Biochemist: This site on a bacterial transcriptional regulator mixes acidic side chains, which are costly to take out of water, with exposed hydrophobic ones. How does a nanobody accommodate both?

The target: MPTISMFYGILVLMFYRDNRRHHLPHIHVRYQGVEAAIAIDDGRIFDGELPPKQLKMVQAWIEIHKEELMVDWELAVNGEDPFRIAPLQ

The starting nanobody: QLQLVESGGGLVQAGGSMRLSCAASRNFIVLYMGWHRQAPGKQRELVAKIGKDQTAYADSVKGRFTISRDNTKNTVYLQMNSLKVEDTAVYYCAALLLSDPSMYWGQGTQVTVSS

Predicted structure:
Amino acid sequence: MPTISMFYGILVLMFYRDNRRHHLPHIHVRYQGVEAAIAIDDGRIFDGELPPKQLKMVQAWIEIHKEELMVDWELAVNGEDPFRIAPLQ
Amino acid sequence: QLQLVESGGGLVQAGGSMRLSCAASRNFIVLYMGWHRQAPGKQRELVAKIGKDQTAYADSVKGRFTISRDNTKNTVYLQMNSLKVEDTAVYYCAALLLSDPSMYWGQGTQVTVSS
């Protein structure tokens, strides 16, 4: 399960071949013992939880890097290592 | 429909150099391009990939191969130096498009490295 970014204590991950159970392109985030699955298209949580402040930061980061995230999704779906993406600044 | 046109393959002596090219149709915005290879009896493996500003290489080719792209021509290049017999394979270009997130593959070009 490769880490693709990390910022402000938030770990962003993308699972290999994760389209089997959740067809929507998404990332997983971990923050201080909680985890959420977040859709790339609109930044909504569809599994798990994340505190509101961290969710806003992840959503902003998703919008900035959306094209890169879609490339990484397609690589991961095909079992390839995704690129690392610049952290939220 | 996306067309990937590969060129530059052929026969080369060990220690030599070769440059592969893969041109994508100009009508498409290409987000990612990469080179994979498949030797006889082996699985296809990543050789090199290039995104917007990132590159990555298989360990077996680091320091010898360089991937680059020319976005004005929608073309990716693979410069292969210090070639070894074990680099012998069919080399495939791969691409992801902005308009269609499916992975597209070229027909392949044979690279044969003789001792």

Structural biologist: The binder sits against a helix and the loop after it. Its Leu31, Tyr32 and Leu96 gather around target Val71, while its His36, Lys49 and Gln54 form hydrogen bonds to the loop. All structures and binding effects here are computed estimates that await experimental confirmation. Each variant is built on the best design so far, the reference, and compared with it.

Biochemist: Might the L98F variant be expected to bind more poorly?

Structural biologist: Yes, poorer binding is expected. Leu98, in the binder's CDR3 loop, rests against target Glu67. A rigid ring may fit badly there, but the variant cannot be placed reliably on the target, so that is conjecture.

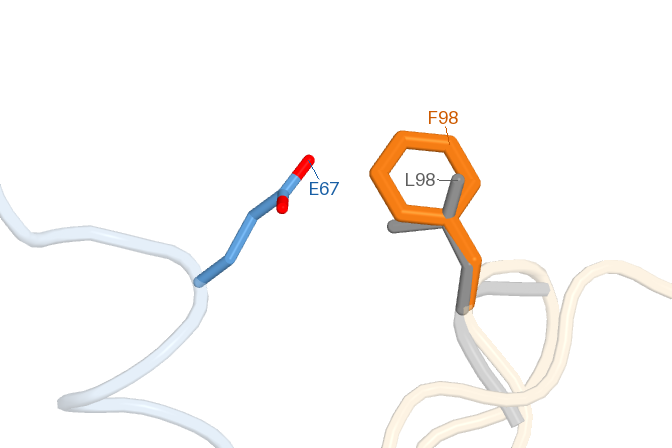
L98F beside target Glu67, with the old side chain gray, the new one orange and target residues blue. Here and below, any dashes link polar atoms that lie close in one sampled model; the text goes by what most predictions agree on, which may be fewer bonds.

Biochemist: Does M103V confer improved recognition of the target?

Structural biologist: No, predicted recognition worsens. Met103 in CDR3 only grazes target Leu75 and Asn78. With valine the binding geometry is uncertain, and such light contacts don't explain the loss.

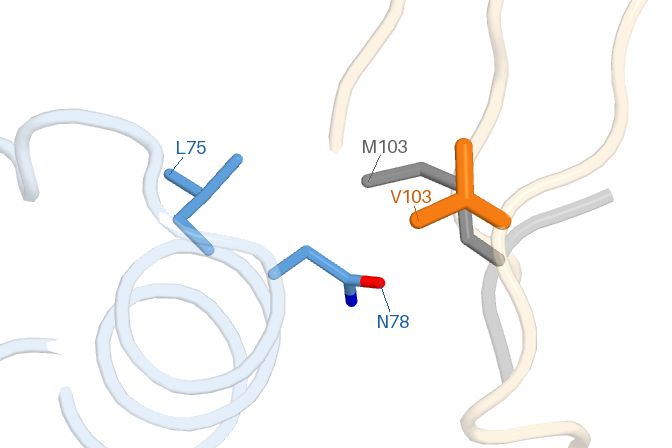
M103V with target Leu75 and Asn78.

Biochemist: I'm curious whether M103I leaves the target more firmly bound.

Structural biologist: No, less firmly in the prediction, again without a dependable structure. Isoleucine and valine both branch near the backbone, so this position may prefer methionine's flexibility.

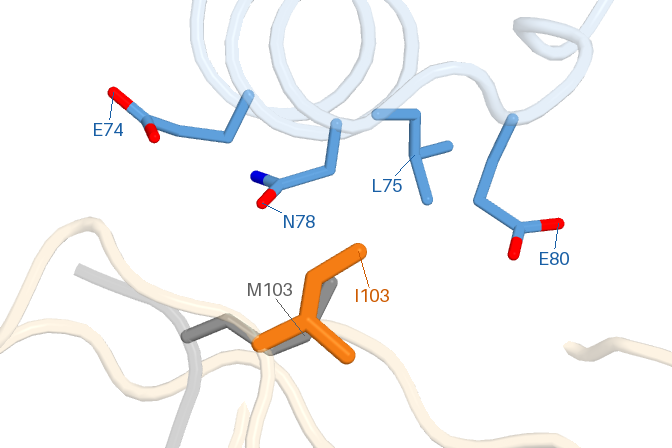
M103I with target Glu74, Leu75, Asn78 and Glu80.

Biochemist: What consequence does Q54V have for binding?

Structural biologist: Computed binding becomes weaker. Gln54 in CDR2 lies against target Phe83 and hydrogen-bonds to target Glu68 and the Arg84 backbone. Valine's side chain cannot form those bonds, a plausible cause, although its placement is unresolved. The starting design remains the reference.

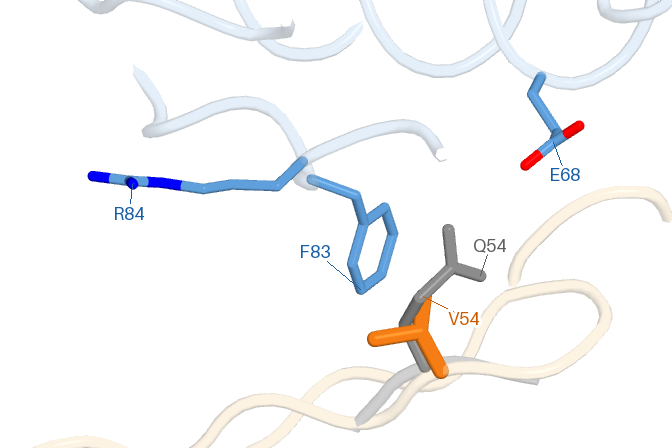
Q54V with target Glu68, Phe83 and Arg84.

Biochemist: Does Y32M/G51Y help or hurt?

Structural biologist: It helps predicted binding and becomes the reference. In CDR1, Tyr32 touched target Val71, Leu75 and Phe83, whereas Met32 leans on Phe83. In CDR2, Gly51 hardly reached Phe83, but Tyr51 covers target Glu68, Val71 and Phe83 and hydrogen-bonds to Glu67. Binder Lys52 also gains a salt bridge to that glutamate. The new ring probably fills empty space, though this pair cannot separate the two contributions.

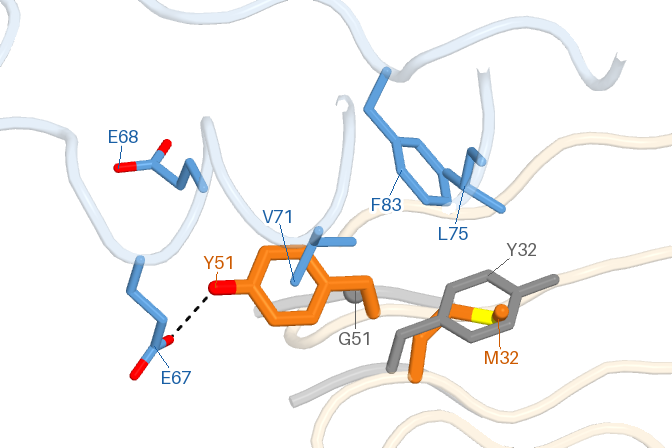
Y32M/G51Y with target Glu67, Glu68, Val71, Leu75 and Phe83.

Biochemist: Might P101F be expected to weaken binding?

Structural biologist: No, it should bind better, and it is carried forward. Pro101 in CDR3 merely brushed target Glu74, while phenylalanine lies on target Met70 and Val71. Shielding that hydrophobic stretch of helix from water is the likely benefit.

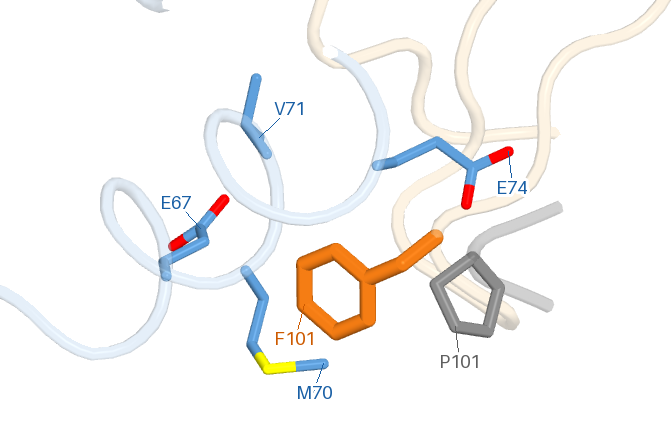
P101F with target Glu67, Met70, Val71 and Glu74.

Biochemist: Does K49R improve recognition?

Structural biologist: No, modelled recognition worsens. Lys49 in CDR2 forms a salt bridge with target Glu80, bonds to the Asp81 backbone and touches Phe83. Arginine keeps all this and adds target Leu75, but binder Leu96 loses contact with target Val71. The bulkier group may disturb nearby packing despite conserving the charge.

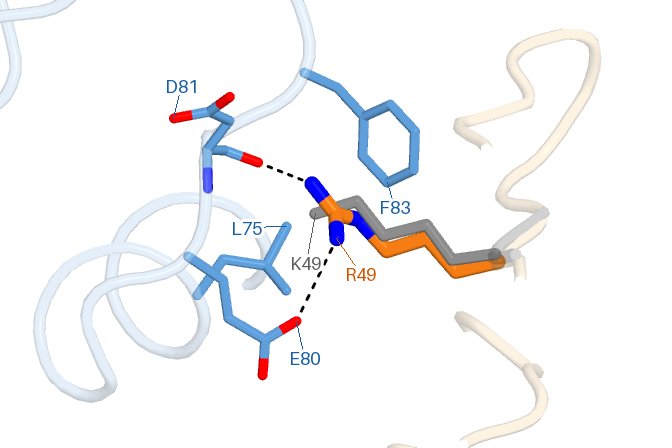
K49R with target Leu75, Glu80, Asp81 and Phe83.

Biochemist: Is the target held more firmly with M32N?

Structural biologist: No, far less firmly, by prediction. In the current reference, binder Met32 nestles against target Leu75 and Phe83; asparagine scarcely reaches them or Val71. A short, polar amide seems a poor substitute for a flexible hydrophobic chain on this patch.

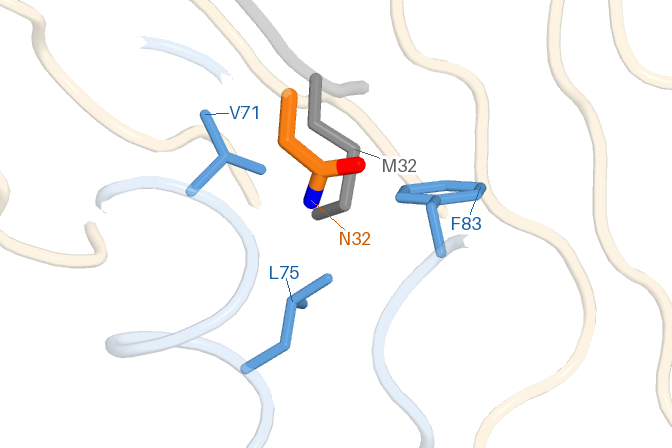
M32N with target Val71, Leu75 and Phe83.

Biochemist: What does Y51E/S102E do to binding?

Structural biologist: It is expected to weaken it. Binder Glu51 retains tyrosine's contacts with target Val71 and Phe83, but loses Glu68 and sits near target Asp72, a like charge. Binder Met32 shifts from target Phe83 to Val71. In CDR3, residue 102 only skims target Glu74, before and after. Repulsion is plausible, but neither substitution can be blamed alone.

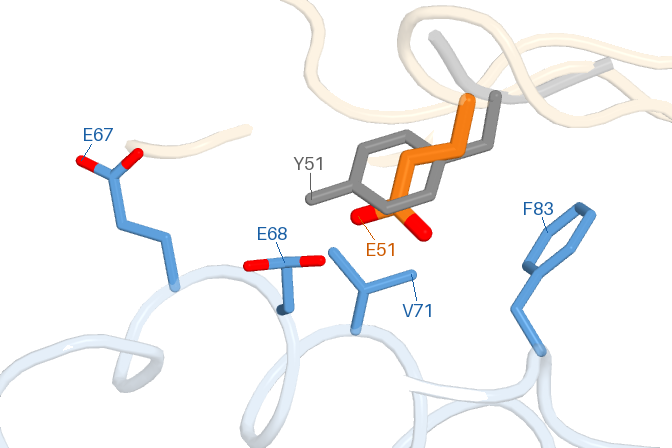
Y51E with target Glu67, Glu68, Val71 and Phe83.

Biochemist: Does F101E help or hurt?

Structural biologist: It hurts predicted binding badly. Binder Phe101 covered target Met70 and Val71, and with glutamate no trustworthy arrangement emerges. Presumably it both removes hydrophobic cover and brings negative charge to an acidic helix.

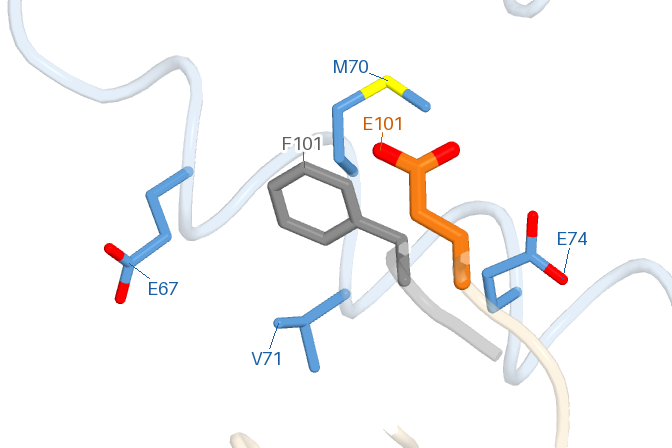
F101E with target Glu67, Met70, Val71 and Glu74.

Biochemist: Might M103N bind more poorly than the reference?

Structural biologist: Yes, poorer binding is expected. Binder Met103 here lightly touches target Glu74, Leu75 and Glu80. Asparagine just grazes target Asn78, and binder Met32 loses its contact with target Phe83. Asparagine lacks the early branch of valine and isoleucine, so methionine's reach may better explain all three results.

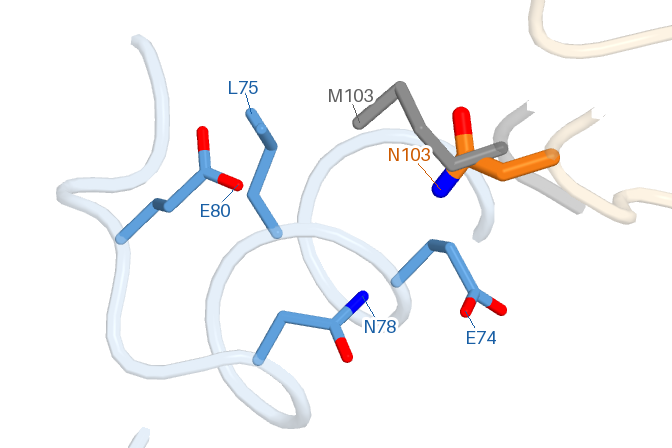
M103N with target Glu74, Leu75, Asn78 and Glu80.

Biochemist: Does Y51A confer better recognition?

Structural biologist: No, computed recognition worsens sharply. Binder Tyr51 spans target Glu68, Val71 and Phe83, but alanine reaches only Phe83, and binder Leu31 loses target Glu67. This single substitution supports the idea that the tyrosine is central, probably because it links helix and loop.

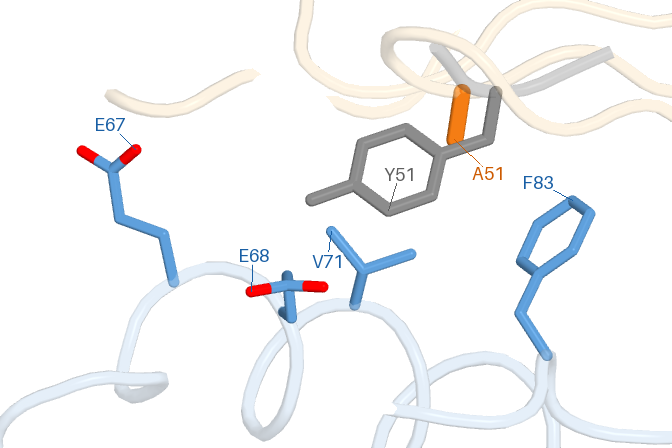
Y51A with target Glu67, Glu68, Val71 and Phe83.

Biochemist: I wonder whether F101W/M103H holds the target more firmly.

Structural biologist: No, much less firmly in the model. Binder Trp101 keeps target Met70 and Val71 and adds Glu67. Binder His103, like methionine, makes only glancing contacts, now with target Glu74 and Asn78. These contacts don't account for so large a drop, and either substitution could be responsible.

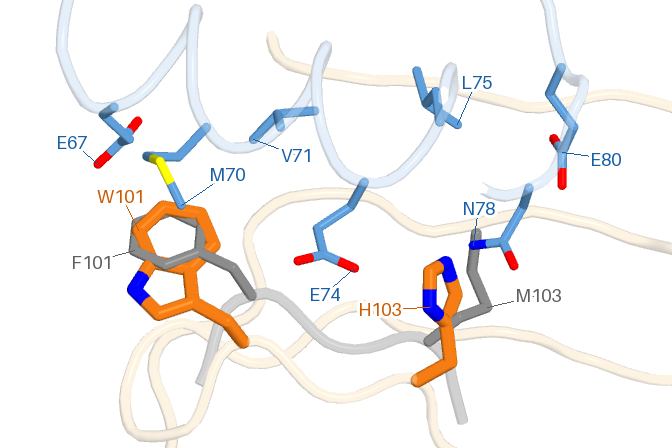
F101W/M103H with target Glu67, Met70, Val71, Glu74, Leu75, Asn78 and Glu80.

Biochemist: What consequence does S102K have?

Structural biologist: Predicted binding becomes stronger, making this the reference. Binder Ser102 hardly met target Glu74, whereas lysine forms a salt bridge with it. The backbone of binder Met103 gains a hydrogen bond to the same glutamate. A long, positive side chain appears to suit this acid and may steady the loop.

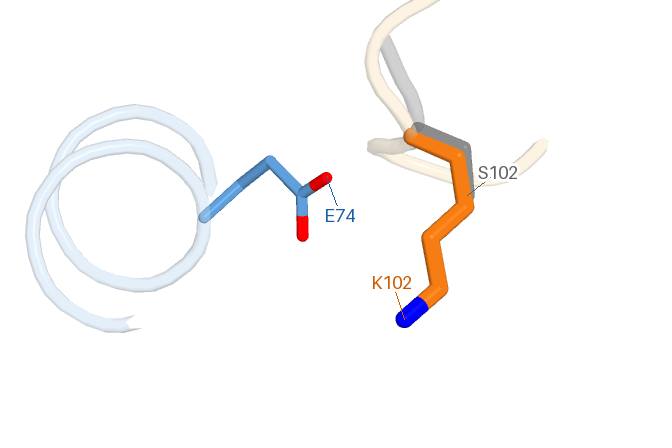
S102K with target Glu74.

Biochemist: Does L96H help or hurt?

Structural biologist: It hurts greatly, according to the prediction. Histidine touches target Val71 and Glu74 just as Leu96 in CDR3 did, but contacts vanish elsewhere. Framework His36 loses its hydrogen bond to target Glu80, and binder Lys52 and Phe101 both disengage from target Glu67. Accommodating a polar ring here may shift the whole interface.

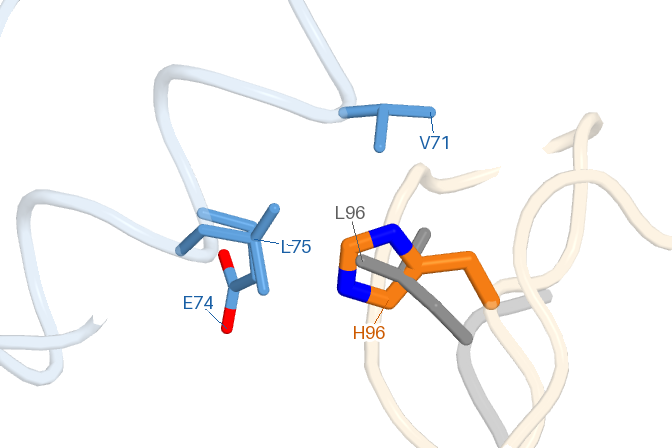
L96H with target Val71, Glu74 and Leu75.

Biochemist: Might Q54W be expected to bind more poorly?

Structural biologist: Yes, much poorer binding is expected. Tryptophan still touches target Phe83 but gives up glutamine's hydrogen bond to the Arg84 backbone. Across the binder, Phe101 loses target Glu67, and Lys102 and Met103 lose their bonds to target Glu74. Together with Q54V, this suggests that hydrophobic contact cannot replace the polar anchor.

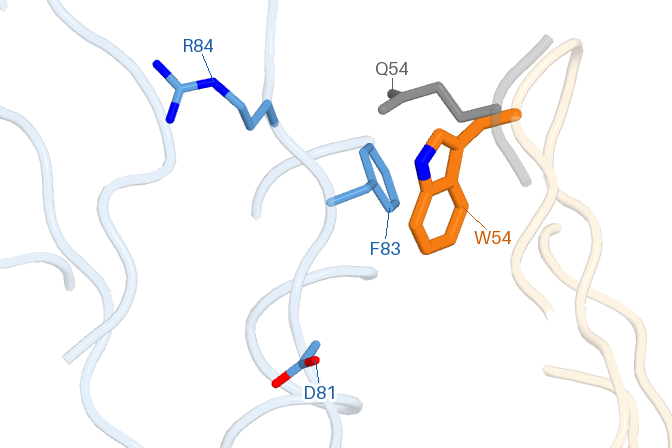
Q54W with target Asp81, Phe83 and Arg84.

Biochemist: Does K49L/Q54W improve recognition?

Structural biologist: No, predicted recognition is far worse. Binder Leu49 forfeits lysine's contacts with target Glu80, Asp81 and Phe83 and only brushes Leu75, while binder Trp54 again lacks the backbone bond. The binder's His36 and Tyr51 lose hydrogen bonds, and its Met32 moves from target Phe83 to Leu75. New packing by binder Leu46 and Leu98 apparently cannot compensate. Since Q54W alone is already very damaging, leucine's share is unclear.

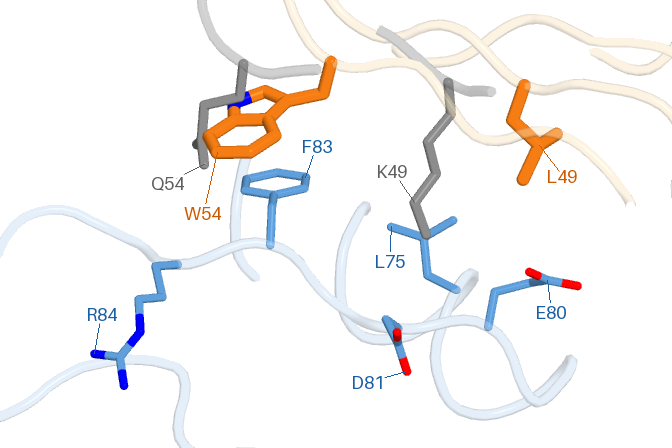
K49L/Q54W with target Leu75, Glu80, Asp81, Phe83 and Arg84.

Biochemist: Does L96I leave the target more firmly bound?

Structural biologist: Yes, more firmly as computed, so it is kept. Binder Ile96 preserves leucine's contacts with target Val71 and Glu74 and adds Leu75. Moving the branch seems to improve the fit without changing size or introducing histidine's polarity.

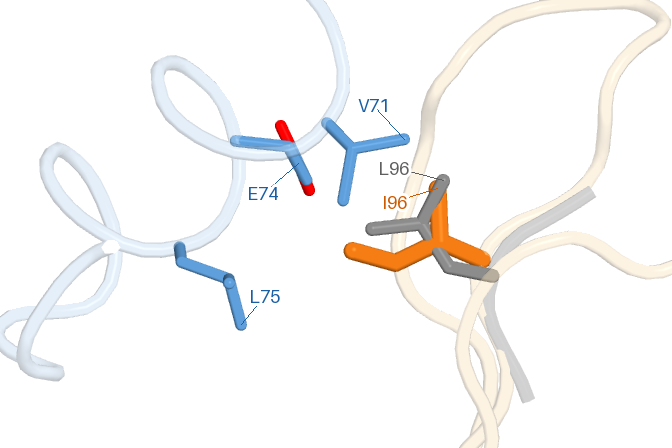
L96I with target Val71, Glu74 and Leu75.

Biochemist: Which design is best overall?

Structural biologist: The one carrying Y32M/G51Y/L96I/P101F/S102K. It is predicted to bind far better than the start, with a confidently modelled interface.

Its sequence: QLQLVESGGGLVQAGGSMRLSCAASRNFIVLMMGWHRQAPGKQRELVAKIYKDQTAYADSVKGRFTISRDNTKNTVYLQMNSLKVEDTAVYYCAAILLSDFKMYWGQGTQVTVSS

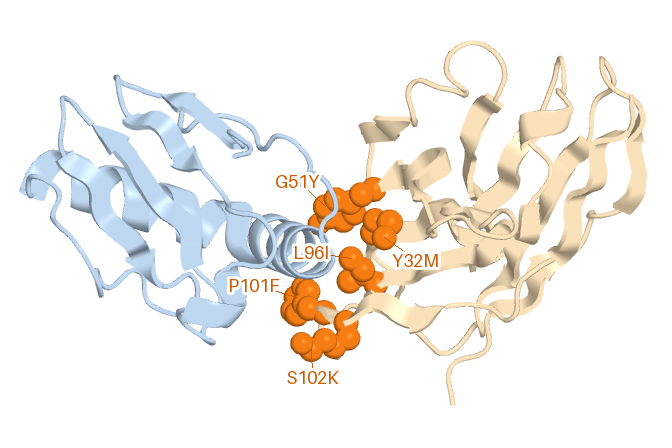
The final complex, with the target pale blue, the binder pale orange and side chains that differ from the start as orange spheres.

Biochemist: What does this target want from a binder?

Structural biologist: The predictions favor hydrophobic cover over target Met70, Val71, Leu75 and Phe83. The binder supplies it with aromatic Tyr51 and Phe101 and aliphatic Leu31, Met32 and Ile96. Around that patch, they favor binder lysines at 49, 52 and 102, paired respectively with target Glu80, Glu67 and Glu68 together, and Glu74. Binder His36 and Gln54 add hydrogen bonds to the target loop, and methionine remains the preferred residue at binder position 103.

They argue against adding acids near this acidic surface, putting polar side chains at binder positions 32 or 96, shrinking Tyr51, or trading Gln54's hydrogen bonding for hydrophobic bulk. Even a conservative substitution depends on fit: isoleucine is favored over leucine at 96, but lysine is favored over arginine at 49.